# A nanobody interface with the ribonuclease P protein

The target was the protein component of ribonuclease P from Planctomycetia, part of the enzyme that trims the 5′ ends of precursor tRNAs. Its site combined a β-strand, two loops and an arginine-rich helix face. Every structure and binding effect described here was predicted by computation, and nothing was measured.

Target sequence: MVDPTSHRFGREKRIRKRAEFDRVYQSNVYVADEVLVVRGCRGETTRLGLSVSRKVGNAVERNRWKRRIREVFRLAYDRLPQGLDLVVRPRKGATCDFDLIASSLPLLAQRIARHLERTDG

Starting nanobody (VHH): QVQLVETGGGLVQAGGSLRLSCAASGSTFSLNSMGWFRQAPGKEREFVATILVGDGSTYYADSVKGRFTISRDNGKNMVYLQMHSLKPEDTAIYYCAASEKLILSGSDDFKYWGQGTQVTVSS

Predicted starting complex, target first:
């Protein structure tokens, strides 16, 4: 019997608890480009936390950023390195553009993954 | 506190080479990343290169990839930027930066900055 929920894309991939955010922040690993700043650490699966501050804009603009980053994450999931907890925020002054975010997020995640692989001992 | 002093700037012909040095002093044991940024007149400061203190990993802006090399000495107190194939567009004040954070690339969220050294590339 095929379980229709055997593909668990997107539902369990969110970082929500403060302690989980704190663990990512404690790794002190950062990468950025013109669009995003990403912090990361090892996790069991790849998950997304959002850190969109009032410095980005008003509530409408902040919600737009959150929506577009989540959408990119869902669409790019199979291309992302696995085993990462990622906390993502917009780069100060960046344009909230889906295509720019879609180019940015997988590349930045790969850089974190490569760094973590080199430091595994 | 950490102090950073850049040297090695100057005037060079297009196509030429130049090596910048950055000397770090003070409480340098806490540093985890160092980098170079540049700022041309009337433009925002832009990322050039980063090196991680721990494993020596390096990262570059696309505009300098293949032409510039960042390196650090084993003593952890000197960082270099070797520049080849210089173009007039590389003319800028170059700044050394350092942080306790592991900044892999792109971010200018560095805590410590030097005063800068001028690089001028004439055509």
């Amino acid at each position: 019997m095929v379980d229709p929920t055997s593909h668990r894309f997107g539902r369990e991939k969110r970082i929500r608890k403060r302690a989980e955010f704190d663990r990512v922040y404690q790794s002190n690993v950062y990468v950025a480009d013109e669009v995003l700043v990403v912090r990361g650490c090892r996790g069991e699966t790849t998950r997304l936390g959002l850190s969109v501050s009032r410095k980005v804009g008003n509530a409408v603009e902040r919600n737009r950023w959150k929506r577009r980053i989540r959408e990119v994450f869902r669409l790019a999931y199979d291309r992302l390195p696995q085993g990462l907890d990622l906390v993502v925020r917009p780069r100060k002054g960046a344009t909230c553009d889906f295509d720019l975010i879609a180019s940015s997020l997988p590349l930045l995640a790969q850089r974190i993954a490569r760094h973590l692989e080199r430091t595994d001992g | 506190q950490v102090q950073l002093v850049e040297t090695g700037g100057g005037l060079v012909q297009a196509g030429g080479s130049l090596r910048l040095s950055c000397a770090a002093s003070g409480s340098t044991f806490s540093l985890n990343s160092m980098g170079w940024f540049r700022q041309a007149p009337g433009k925002e400061r832009e990322f050039v290169a980063t090196i991680l203190v721990g494993d020596g990993s390096t990262y570059y802006a696309d505009s300098v990839k293949g032409r510039f090399t960042i390196s650090r000495d084993n003593g952890k107190n000197m960082v270099y930027l070797q520049m080849h194939s210089l173009k007039p567009e590389d003319t800028a004040i170059y700044y050394c930066a350092a942080s306790e954070k592991l900044i892999l690339s792109g971010s200018d969220d560095f805590k410590y900055w030097g005063q800068g050294t001028q690089v001028t590339v004439s055509s």

Numbering runs sequentially along each chain, without an antibody numbering scheme. On the target, the strand spanned V29 to A32, the loops supplied N28 and R91, and the helix presented R111, I112, H115 and R118. The binder's CDR3 lay along the strand, while CDR2 met the helix.

Each trial was compared with the template, the best design up to that point. All substitutions were in the binder, and their partners named below belong to the target.

## The middle of CDR3

Trial 1 made I103T/L104V. I103 only grazed Y30, whereas L104 nestled against V29, V31 and H115 and shared a backbone hydrogen bond with Y30. The variant ranked lower and had no reliable pose. Valine may have been too short to fill leucine's place, although the polar threonine could also have contributed.

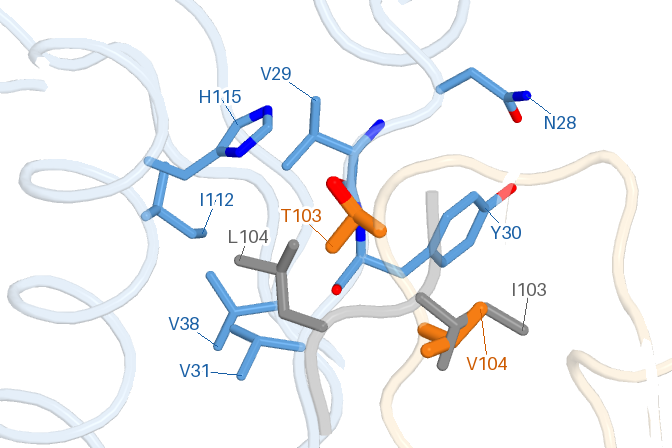
I103T/L104V is overlaid on the template pose near V29, Y30, V31 and H115, with old side chains gray, new ones orange and target residues blue. Throughout, dashed lines are the polar contacts of just the one model drawn; the text follows the consensus of the predictions, so the two can differ.

Trial 2, I103L/S107T/D108S, changed three residues that lightly touched Y30, A32 and R91, respectively. The calculation disfavored it and could not place it with confidence. Such faint contacts did not explain the result.

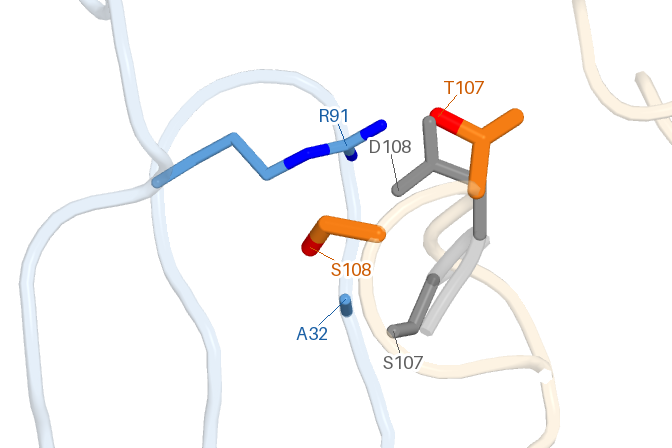
S107T/D108S is overlaid on the template pose beside A32 and R91.

In trial 3, I103D/L104W replaced the isoleucine beside Y30 and the leucine against V29, V31 and H115. It ranked lower, with an uncertain placement. Tryptophan might have crowded that patch, and aspartate was perhaps a poor neighbor for an aromatic ring.

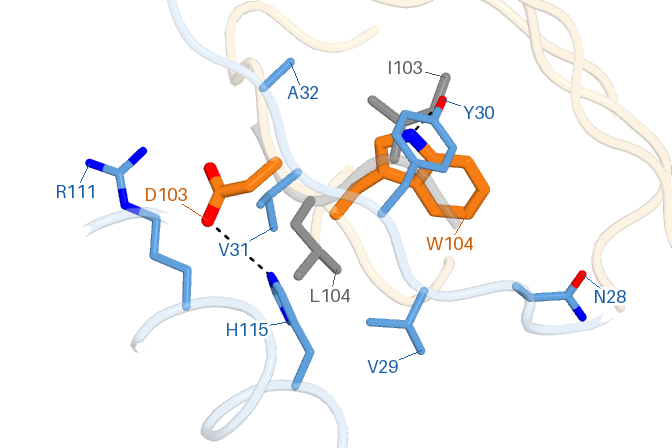
I103D/L104W is shown with V29, Y30, V31 and H115.

## CDR2 and the flanks of CDR3

Trial 4 introduced S57D/Y59K at two CDR2 residues that hydrogen-bonded to R118. The pair was disfavored, and no dependable pose emerged. Aspartate can complement arginine, but lysine added positive charge near an already basic helix, a possible cost.

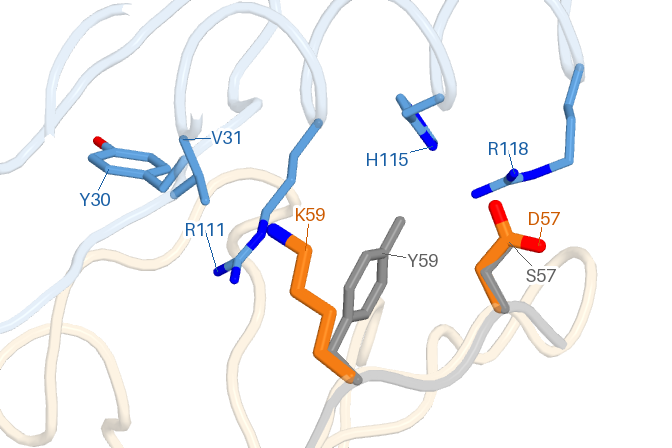
S57D/Y59K is overlaid on the template pose near R111, H115 and R118.

Trial 5 was K101M/G106Y. K101 rested against N28 and Y30, close to the like charge of R39, and the backbone of G106 hydrogen-bonded to R91. The design ranked lower and lacked a trustworthy pose. Any relief from removing the charge may have been outweighed by forcing a ring into a glycine position.

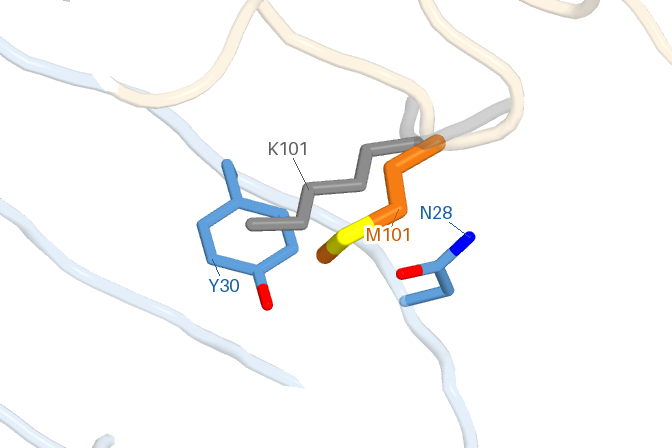
K101M is overlaid on the template pose beside N28 and Y30.

Trial 6 combined D55S/L104V/D108N. D55 skimmed H115, R118 and T119, L104 occupied its patch by V29 and V31, and D108 brushed R91. The calculation disfavored the combination and left its position unresolved. Losing two acids near arginines and shortening the leucine were both plausible causes.

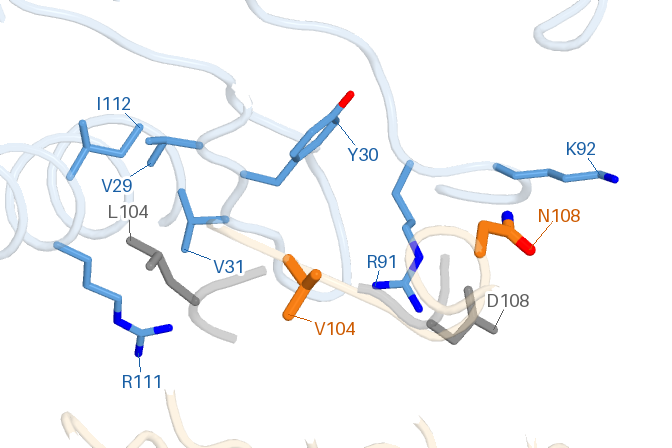
L104V/D108N is overlaid on the template pose near V29, V31 and R91.

In trial 7, Y59H/L104F/S107D altered a hydrogen-bond partner of R118, the leucine on the strand and a serine just reaching A32. This variant ranked lower, without a credible pose. A rigid phenyl ring might have fitted poorly in leucine's place, but its effect could not be separated from the others.

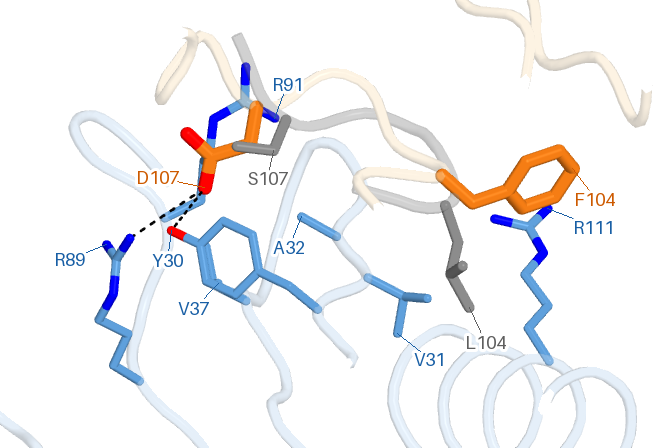
L104F/S107D is shown with V31, A32, R91 and R111.

## CDR3 along the target strand

Trial 8 made L102E/L104I/S105G. L102 lay against V29 and formed backbone hydrogen bonds with N28 and Y30, and L104 continued this pairing at Y30. S105 bonded to A32 through its backbone and also hydrogen-bonded to R111. The set was disfavored, and its binding mode stayed uncertain. Glutamate beside nonpolar V29, or altered branching at 104, could have unsettled the pairing.

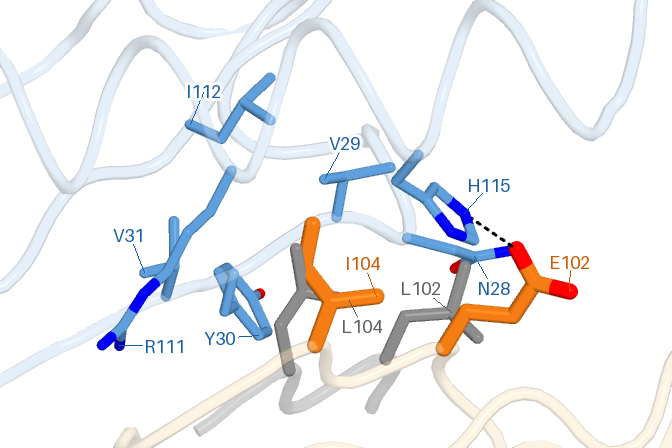
L102E/L104I is shown with N28, V29, Y30, V31 and H115.

Trial 9, K101F/L104I/F110Y, changed the lysine on N28 and Y30, the leucine on V29, V31 and H115, and a phenylalanine with no persistent target contact. It ranked lower and could not be placed reliably. Isoleucine matches leucine in size but branches nearer the backbone, so shape may have mattered, as may bulk at 101.

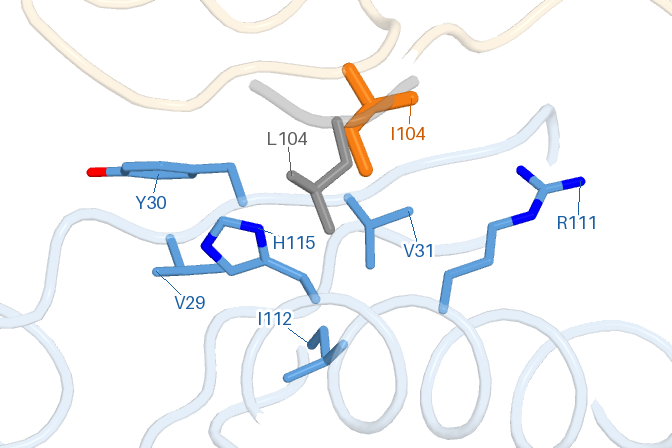
L104I is overlaid on the template pose among V29, V31, I112 and H115.

Trial 10 brought Y59W/L102R/S105W to residues that contacted R118, the N28 to Y30 stretch, and A32 and R111, respectively. The calculation disfavored them, yielding no convincing pose. Arginine probably suited the surface of V29 poorly, and either tryptophan could have caused crowding.

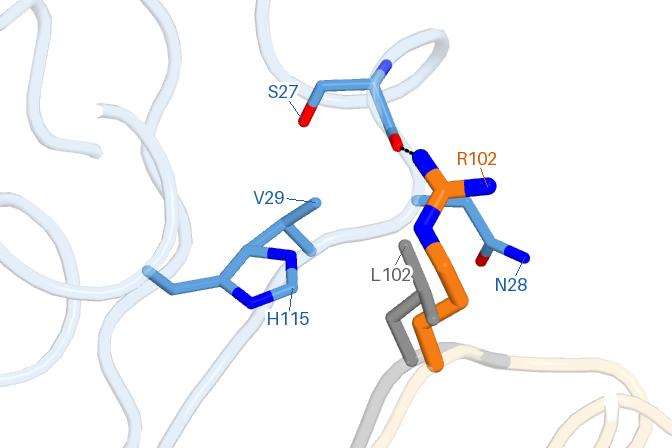
L102R is shown with S27, N28, V29 and H115.

## Between the strand and the helix

In trial 11, Y59D/S105I/G106D replaced residues hydrogen-bonded to R118, to A32 and R111, and to R91, respectively. The design ranked lower, its pose in doubt. Adding acids near arginines was not enough here, perhaps because positions 105 and 106 had little room for larger side chains.

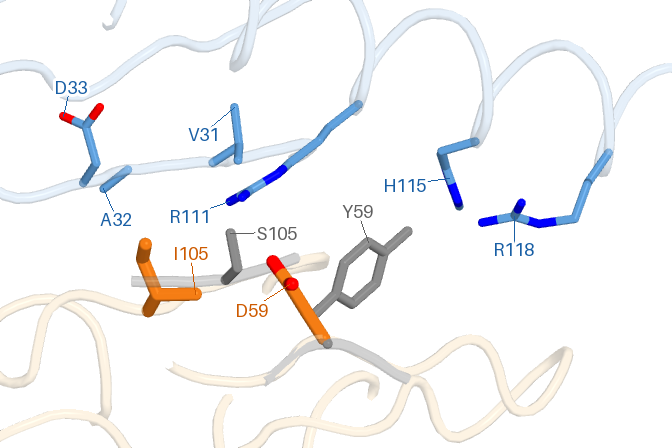
Y59D/S105I is overlaid on the template pose near A32, R111 and R118.

Trial 12 paired S57W/L104M, changing a serine bonded to R118 and the leucine against V29, V31 and H115. It was disfavored and gave no firm placement. Tryptophan removed a small hydroxyl partner, and flexible methionine may have filled the patch less snugly.

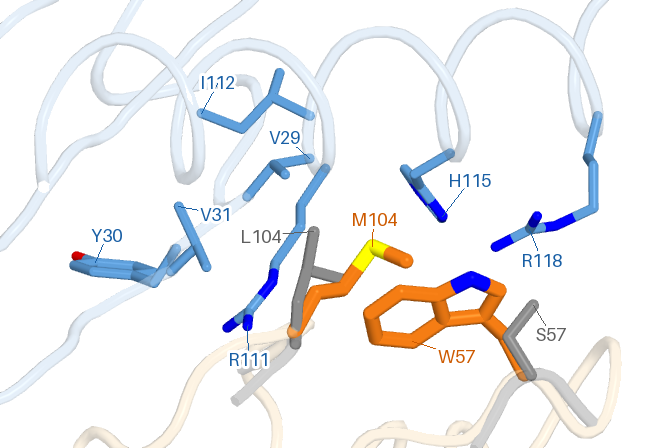
S57W/L104M is overlaid on the template pose near V29, V31, H115 and R118.

Trial 13 made L102I/S105G. L102 touched V29 and paired with the backbone of N28 and Y30, while S105 bonded to A32 and R111. The variant ranked far higher and became the template.

I102 preserved the leucine's contacts and also reached H115. G105 kept the backbone bond to A32 and lost the bond to R111, which instead hydrogen-bonded to the backbone of L104. Isoleucine favors extended strands, and glycine may have let the loop settle closer to the helix. Neither change was tested alone, and S105G had also appeared in the lower-ranked trial 8, so its company evidently mattered.

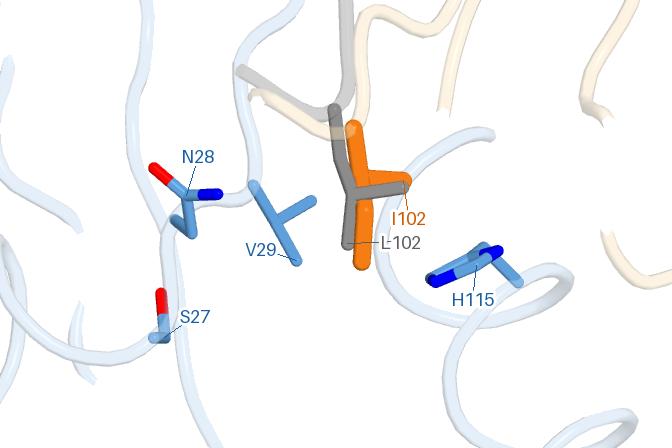
L102I is shown with S27, N28, V29 and H115.

Trial 14 applied Y59D/E100Y/L104F to this template. Y59 now leaned on R111, and the backbone of E100 bonded to N28. L104 contacted V29, V31, R111, I112 and H115, with backbone bonds to Y30 and R111. The result ranked far lower and had no dependable pose. A ring at 104 may have disrupted this close fit, while aspartate at 59 gave up the broad surface that tyrosine offered R111.

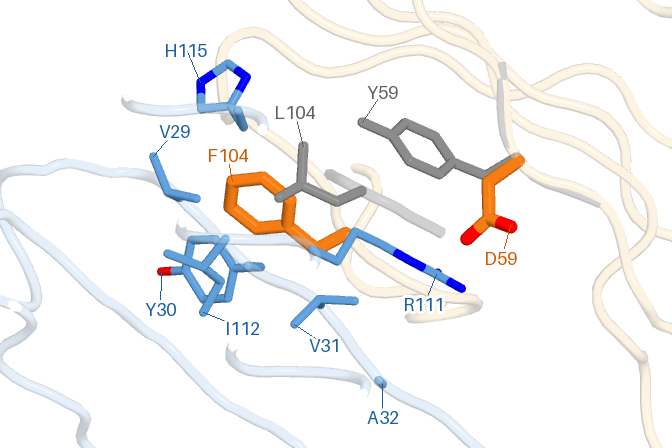
Y59D/L104F is overlaid on the template pose near V31, R111, I112 and H115.

## Around N28, Y30 and R118

Trial 15 was K101S/I103V/S107G. K101 lay against N28 and Y30, while I103 and S107 made only glancing contact with Y30 and A32, respectively. The calculation favored this variant, and all three substitutions were carried into the template.

S101 hydrogen-bonded to N28 and stayed against Y30, and V103 sat more fully on Y30. G107 still only brushed A32, and I102 lost its contact with H115. Smaller side chains may have let the loop fit more closely around N28 and Y30, although no single substitution could take the credit.

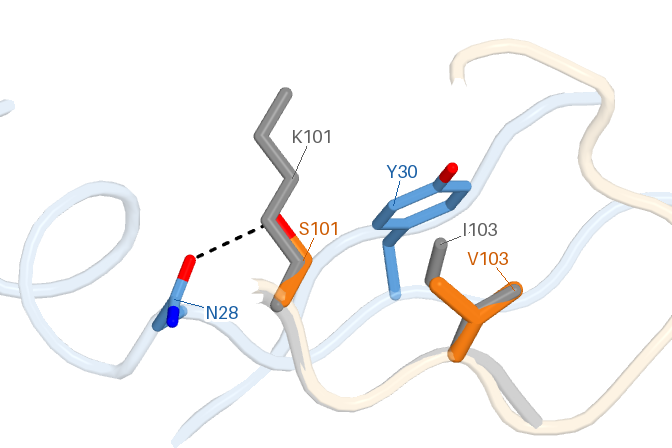
K101S/I103V is shown with N28 and Y30.

Trial 16 made D55N/S101Y/L104I. In this template D55 formed a salt bridge with R118, S101 bonded to N28 and touched Y30, and L104 spanned strand and helix. The variant ranked far lower, with no reliable placement. A lost charge pair, bulk at 101 and altered branching at 104 could each have contributed.

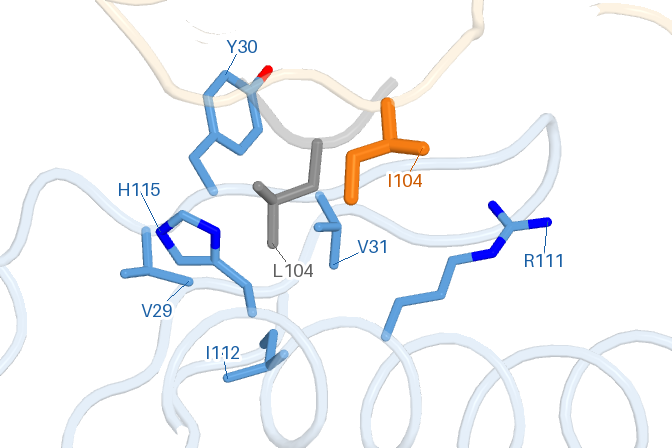
L104I is shown with V29, V31, R111, I112 and H115.

## The whole interface

The best design came from trial 15 and carried K101S/L102I/I103V/S105G/S107G. It ranked far higher than the start, and its predicted interface was confident.

Final nanobody: QVQLVETGGGLVQAGGSLRLSCAASGSTFSLNSMGWFRQAPGKEREFVATILVGDGSTYYADSVKGRFTISRDNGKNMVYLQMHSLKPEDTAIYYCAASESIVLGGGDDFKYWGQGTQVTVSS

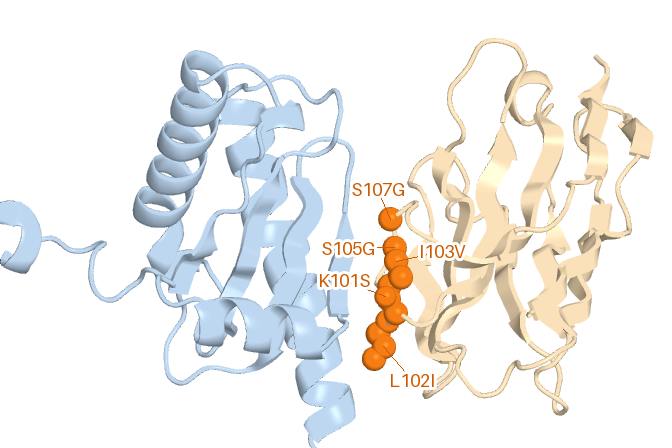
The final complex is shown with the target pale blue, the binder pale orange and the side chains that differ from the start as orange spheres.

The predictions favored a CDR3 that paired its backbone with the target, through E100 to N28, I102 to N28 and Y30, L104 to Y30, and G105 to A32. Leucine at 104 was central, joining V29 and V31 to R111, I112 and H115. Around it, the favored design had small, polar serine at 101, β-branched nonpolar residues at 102 and 103, and glycines from 105 to 107. The target's arginines completed the interface: R118 met the binder's acidic D55 and the hydroxyl-bearing S57, R111 met aromatic Y59, and R91 met acidic D108.

The calculation disfavored every variant that replaced L104 or Y59, put charge at 102, added bulk at 105 or 106, placed an aromatic ring at 101, or removed the acid at 55 or 108. Because these substitutions always came with others, they marked changes to avoid provisionally, without establishing the predicted cost of any one alone.